A phenylalanine on a short helix stands at the center of this site on YecD, an uncharacterized isochorismatase family protein from Escherichia coli O157:H7.

Target sequence: MLELNAKTTALVVIDLQEGILPFAGGPHTADEVVNRAGKLAAKFRASGQPVFLVRVGWSADYAEALKQPVDAPSPAKVLPENWWQHPAALGATDSDIEIIKRQWGAFYGTDLELQLRRRGIDTIVLCGISTNIGVESTARNAWELGFNLVIAEDACSAASAEQHNNSINHIYPRIARVRSVEEILNAL

Starting minibinder, 85 residues: GDDDDDDEELYAIYAAAEEFLYKVNYELDDPEEVAEALMEFLDIIGYGGYKAEMRALYKEDPEAFKRQGKRLAKFYIEWYESKRR

In silico complex, binder last:
């Protein structure tokens, strides 16, 4: 049984933006993730609970991007204007808290922790793309910062089901409670 | 100068996206050629680091590969067309 304190629980949505959606390979499709995250967000908004919408990207000169030598470099050289667009099903509104990150983790170099602490949040419901990258980096940081975590598994997706399942089965149970969107909605 | 380079880069992105869409829609009976077209497209848009993951997706779930590849290509084609207006 999942129990959540509405006064201290926030939703954090990672990188549900048009430029990122094509990289949701599985197991859940981009549309499934967005629709399920949209249900969570609508419920949080209706109960007056904070919704944090996190997006990733860089300035035109890419000054914020990490450029260390790696074996699989992927320097994004062109960010289309629609890269940043929230999909409609997410239902983004002015009451949502917007966070822009420049790396994998949503806490690194952002005011996410400040915003959560100032609102008295001790519990994060976390979803988004990619399960094993930005979602996982954020989850690991949140756990080390002392937040309680709930991972909305079926509102996450990765480059493949295999990569998603590795995080869900071998990482997240050690740092979070892993639940479906329906289980979370029933606990709100 | 810089404007001319941007136009060439923008067109190269568009052409690679269209080439992938053509192959996935009309040459499905040669799945290796479809996969390689996406790999070339990923290099052009700066996502070469995702090639191994997309190759793995192709083997694990070819329908997911096609769906996500088409979404990516259409995203860049839409962007290219918006710049022409």
């Amino acid at each position: 049984m999942l129990e959540l304190n509405a006064k201290t629980t926030a939703l954090v949505v990672i990188d549900l933006q048009e430029g990122i959606l094509p990289f949701a390979g599985g197991p859940h499709t981009a549309d499934e993730v967005v629709n399920r995250a949209g249900k969570l967000a609508a419920k949080f908004r209706a109960s007056g609970q904070p919704v944090f919408l996190v997006r990733v990207g860089w300035s035109a000169d890419y000054a914020e991007a990490l450029k260390q030598p790696v074996d699989a470099p992927s320097p994004a050289k062109v960010l289309p204007e629609n890269w940043w667009q929230h999909p409609a099903a997410l239902g983004a509104t002015d009451s949502d808290i917007e966070i822009i990150k420049r790396q994998w983790g949503a806490f690194y170099g952002t005011d996410l922790e400040l915003q959560l602490r100032r609102r008295g949040i001790d519990t994060i419901v976390l979803c988004g793309i990619s399960t094993n990258i930005g979602v996982e980096s954020t989850a690991r940081n949140a756990w080390e910062l002392g937040f309680n975590l709930v991972i909305a598994e079926d509102a996450c997706s990765a480059a493949s089901a295999e990569q998603h399942n590795n995080s869900i089965n071998h990482i997240y149970p050690r740092i979070a409670r892993v639940r479906s969107v329906e289980e979370i909605l029933n606990a709100l | 100068g810089d404007d001319d380079d941007d136009d060439e880069e923008l067109y190269a992105i568009y052409a690679a996206a269209e080439e992938f869409l053509y192959k996935v829609n009309y040459e499905l009976d040669d799945p290796e050629e479809v996969a390689e077209a996406l790999m070339e497209f990923l290099d052009i848009i700066g996502y070469g680091g995702y090639k191994a993951e997309m190759r793995a997706l192709y083997k694990e779930d070819p329908e997911a590969f096609k769906r996500q590849g088409k979404r990516l290509a259409k995203f860049y084609i839409e962007w290219y067309e918006s710049k022409r207006r």

That phenylalanine is target F23, and the binder meets it and the surrounding surface with helices 3 and 4. All structures and binding changes here come from a computer model's assessment of each variant's interface, not from measurement.

## Position 54

Problem: What does M54->F do in binder helix 3?

Solution: Predicted affinity rises, and this candidate becomes the running best. M54 has no steady partner, whereas the new ring rests against target F23, probably a useful aromatic pairing. Binder E60 also gains contact with target S160 and A161.

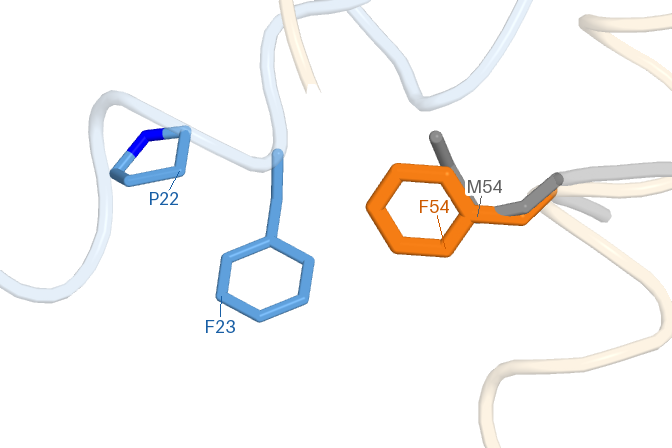
M54->F, with the old side chain in gray, the new one in orange, and target P22 and F23 in blue. In every panel, a dashed line is a polar contact in that particular model; the text counts only contacts that most of the models share.

## Positions 71, 72 and 79

Problem: How does R71->Y + L72->F + W79->Y fare in helix 4?

Solution: The calculation strongly disfavors it. Y71 hydrogen-bonds to target D31 but cannot keep arginine's salt bridge. F72 retains leucine's partners, target P22 and F23, while Y79 loses the hydrogen bond to target E81. Binder F54 also leaves target F23. No single replacement can be blamed.

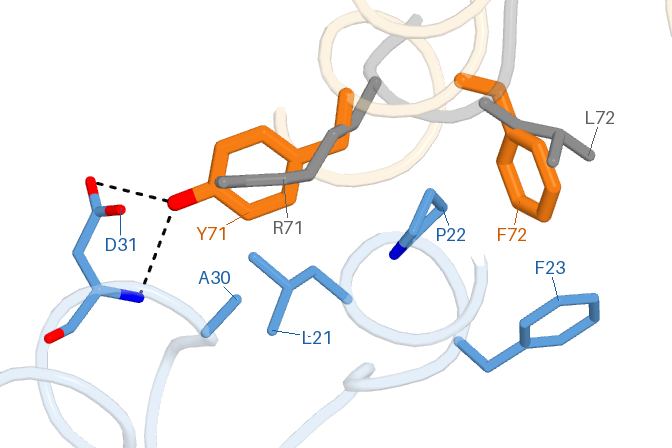
R71->Y + L72->F beside target P22, F23 and D31.

## Positions 68, 79 and 83

Problem: What follows from Q68->V + W79->I + K83->Y, all in helix 4?

Solution: Predicted affinity falls. The pose shifts, and Q68's hydrogen bonds to the backbone of target L21, P22 and A24 disappear. Target E81 loses both its hydrogen bond from W79 and its salt bridge with K83. Any of these losses could contribute.

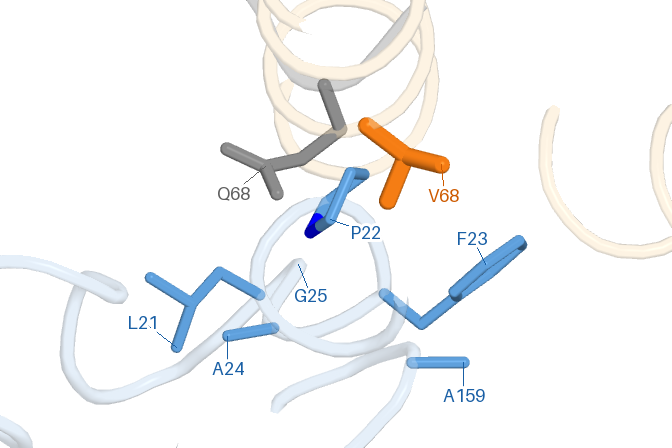
Q68->V with target L21 through G25 and A159.

## Positions 44, 47 and 50

Problem: What is the effect of I44->A + Y47->L + Y50->E, across helices 2 and 3?

Solution: This candidate is slightly favored by the calculation and becomes the running best. A44 gives up a faint contact with target K77. L47 leaves target W83 and only grazes F23, while E50 keeps target F23 but loses S74. These thinner contacts do not explain the gain.

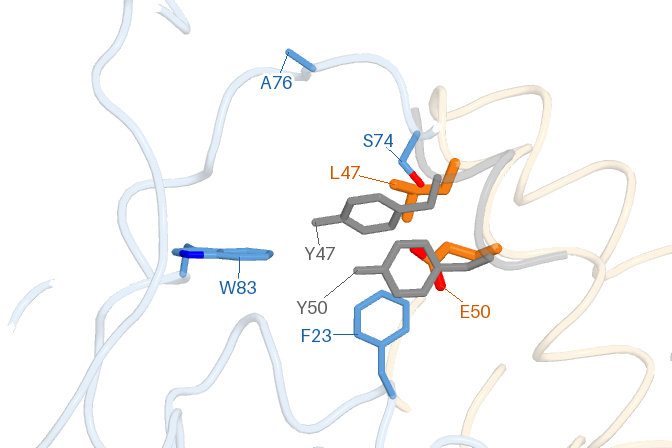
Y47->L + Y50->E near target F23, S74 and W83.

## Position 79

Problem: How does W79->V do alone?

Solution: It lowers predicted affinity. Valine still meets target P80 but loses tryptophan's contact with V78 and hydrogen bond to E81. The small side chain probably cannot span this surface as the indole does.

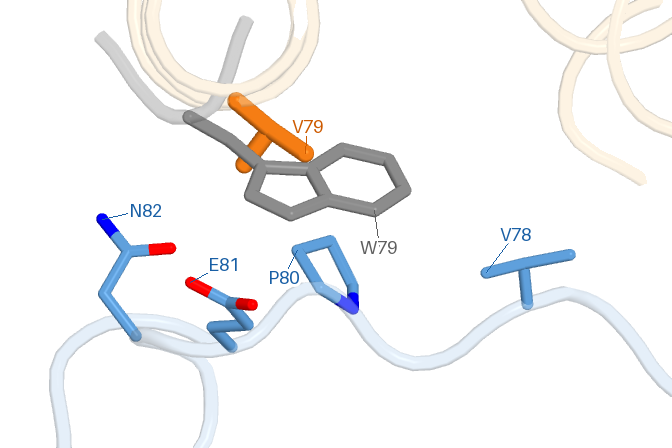
W79->V facing target V78, P80, E81 and N82.

## Position 75

Problem: What happens with F75->H in helix 4?

Solution: Predicted affinity falls sharply. F75 nestles among target E18, G19, P80, N82 and W83, where a smaller, more polar ring may fit poorly. The candidate's placement is too uncertain to describe histidine's contacts.

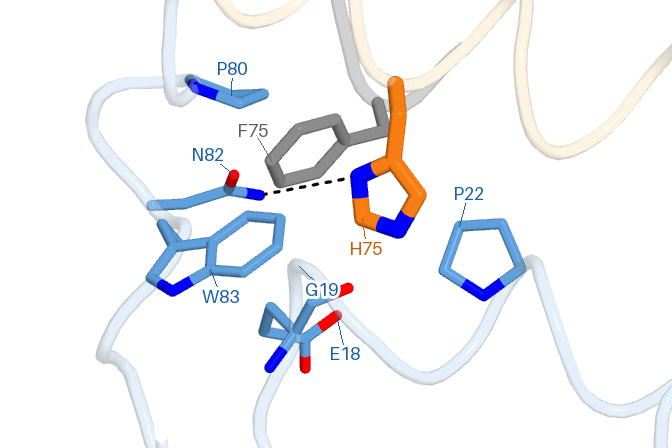
F75->H among target E18, G19, P80, N82 and W83.

## Position 45

Problem: Where does I45->E, in helix 2, leave the design?

Solution: It is heavily disfavored by the calculation. Either side chain only brushes target K77, so direct contacts explain little. Binder F75 loses target W83 and its backbone hydrogen bond with N82, suggesting that the new charge disturbs the interface indirectly.

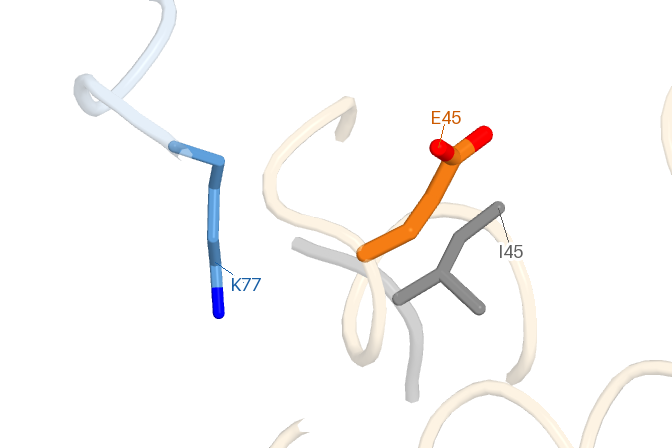
I45->E near target K77.

## Position 53

Problem: What does E53->D change in helix 3?

Solution: Predicted affinity rises slightly, and the replacement joins the running best. Both acids touch target A159 and hydrogen-bond to Q163. The contacts offer no explanation, though the shorter aspartate may make the same bond with less flexibility.

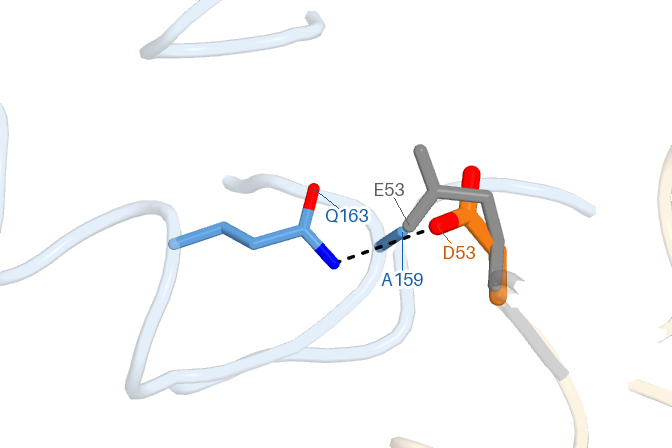
E53->D beside target A159 and Q163.

## Position 47

Problem: How does L47->F compare with the running best?

Solution: Predicted affinity is about level, so leucine stays. The ring adds target F23 and W83 to leucine's contact with K77. Meanwhile binder F75 loses target W83 and its bond with N82, which may cancel the benefit.

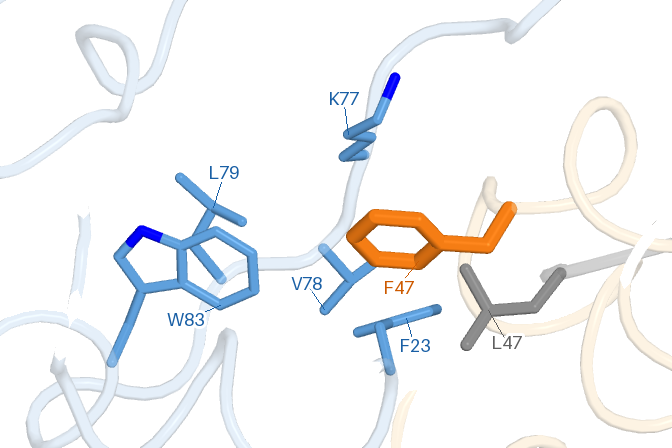
L47->F with target F23, K77 and W83.

## Position 64

Problem: What comes of A64->N in helix 4?

Solution: The calculation disfavors it. Asparagine hydrogen-bonds to the backbone of target G25, which alanine hardly reaches. However, binder Q68 shifts its packing from target A24 to P22, and binder Y76 leaves target P80, perhaps outweighing the new bond.

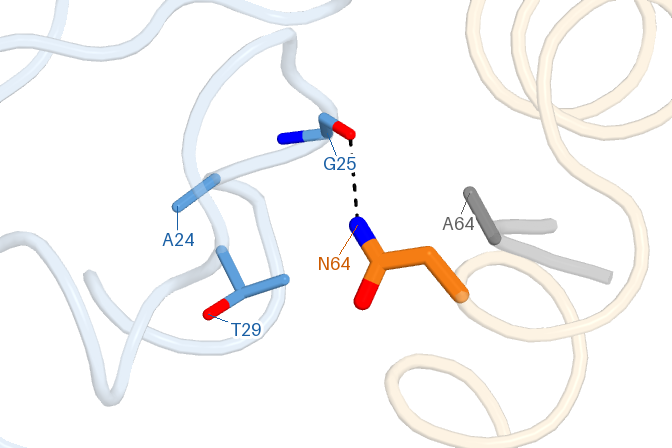
A64->N near target A24, G25 and T29.

## Isoleucine at 68

Problem: What does Q68->I do?

Solution: Predicted affinity falls steeply. Isoleucine lies against target F23, G25 and A159, but has no amide to bond with the backbone of L21, P22 and A24, the likely cost. Binder D53 also loses both its target partners.

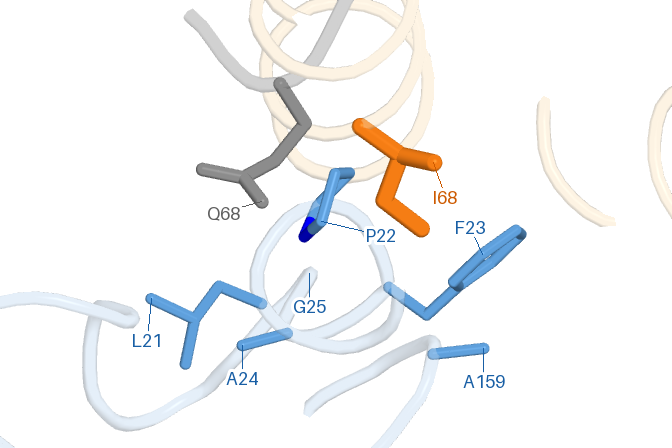
Q68->I beside target L21 through G25 and A159.

## Position 50

Problem: What if E50->Y restores the starting residue?

Solution: The calculation is essentially indifferent, and glutamate stays. Both side chains lean on target F23, so this contact apparently needs no ring.

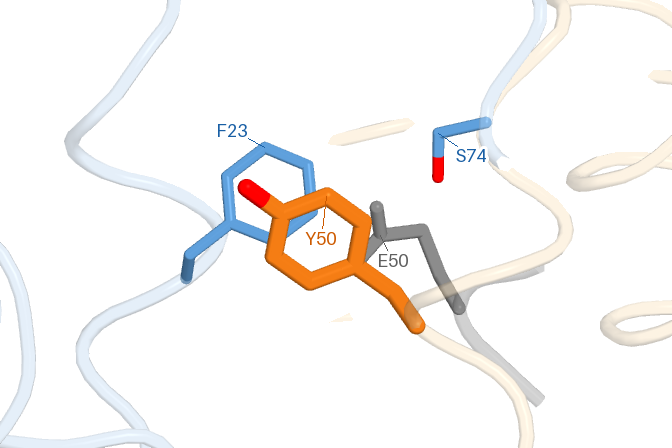
E50->Y next to target F23 and S74.

## Methionine at 68

Problem: How does Q68->M fare?

Solution: It is strongly disfavored by the calculation. Methionine, similar in size to glutamine, covers target P22 through G25 but makes none of the hydrogen bonds to their backbone. Alongside isoleucine, this suggests that the amide matters more than filling the space.

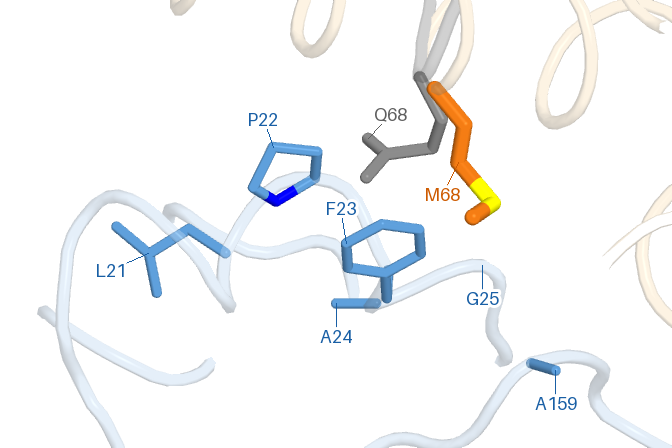
Q68->M beside target L21 through G25 and A159.

## Tyrosine at 60

Problem: What results from E60->Y in helix 3?

Solution: Predicted affinity falls. E60 touches target S160 and A161 and hydrogen-bonds to the backbone of A161 and E162. These begin a helix, where free NH groups suit a carboxylate. Tyrosine finds no lasting contact.

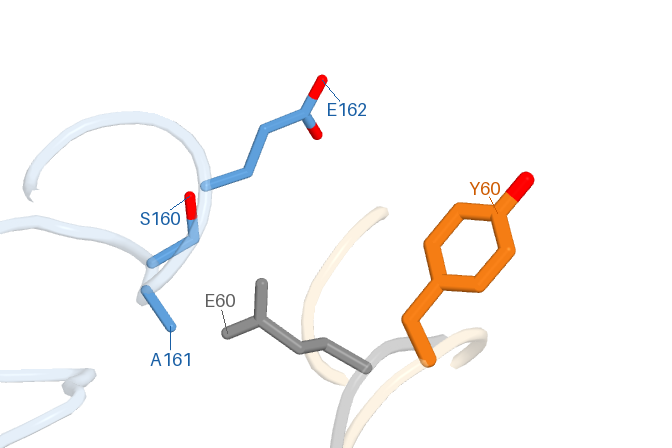
E60->Y near target S160, A161 and E162.

## Tryptophan at 60

Problem: What does E60->W bring?

Solution: The calculation disfavors this candidate. Tryptophan reaches target G26, P27 and A161, but the hydrogen bonds to the backbone are gone. Their loss plausibly accounts for both aromatic results here.

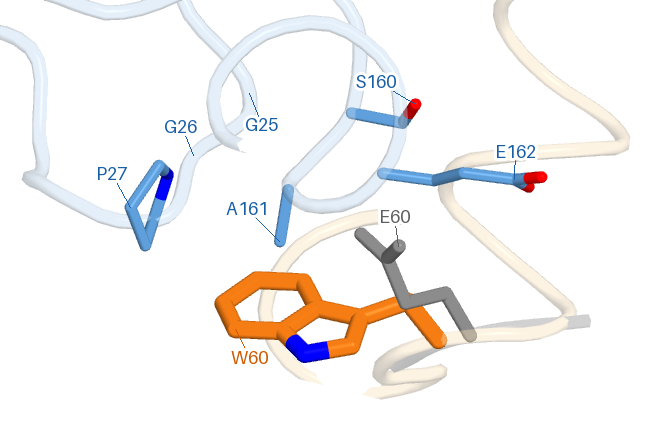
E60->W with target G26, P27 and S160 through E162.

## Position 49

Problem: How does G49->F play out in helix 3?

Solution: Predicted affinity falls. Glycine only skims target P73, whereas phenylalanine lies along target P73, S74 and P75. The added contacts do not explain the decline, though the ring may crowd this loop.

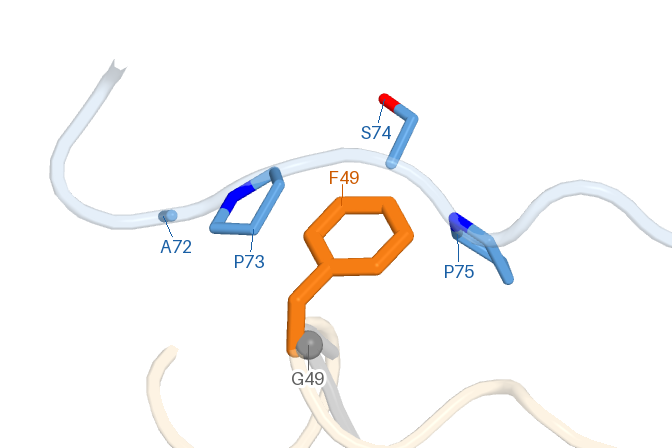
G49->F beside target A72 through P75.

## What the target wants

The overall best carries I44->A + Y47->L + Y50->E + E53->D + M54->F. Its predicted affinity is far above that of the start, and its interface is modelled with confidence.

Final sequence: GDDDDDDEELYAIYAAAEEFLYKVNYELDDPEEVAEALMEFLDAIGLGGEKADFRALYKEDPEAFKRQGKRLAKFYIEWYESKRR

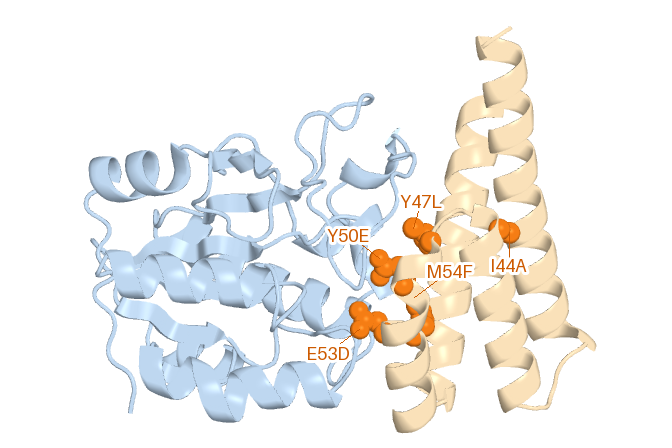
The final complex, with the target in pale blue, the binder in pale orange and side chains that differ from the start as orange spheres.

The predictions favor nonpolar packing flanked by polar groups that bond to the target's backbone. For packing, they prefer phenylalanine at binder 54 against target F23, phenylalanine at 75 beside target P80 and W83, and tryptophan at 79 over target V78 and P80. For backbone bonding, they prefer glutamine at 68 for target L21, P22 and A24, and glutamate at 60 for target A161 and E162.

Aspartate at 53, facing target Q163, has a slight computed edge. The best design also keeps binder L72 on target P22 and F23, and salt bridges from binder R71 and K83 to target D31 and E81, though none is tested alone. Binder positions 47 and 50 tolerate some variety.

The predictions advise against hydrophobic replacements at 60 or 68, histidine at 75, valine at 79, glutamate at 45, asparagine at 64 and a bulky ring at 49. Extra contact is not favored for its own sake, especially when it displaces hydrogen bonds to the target's backbone.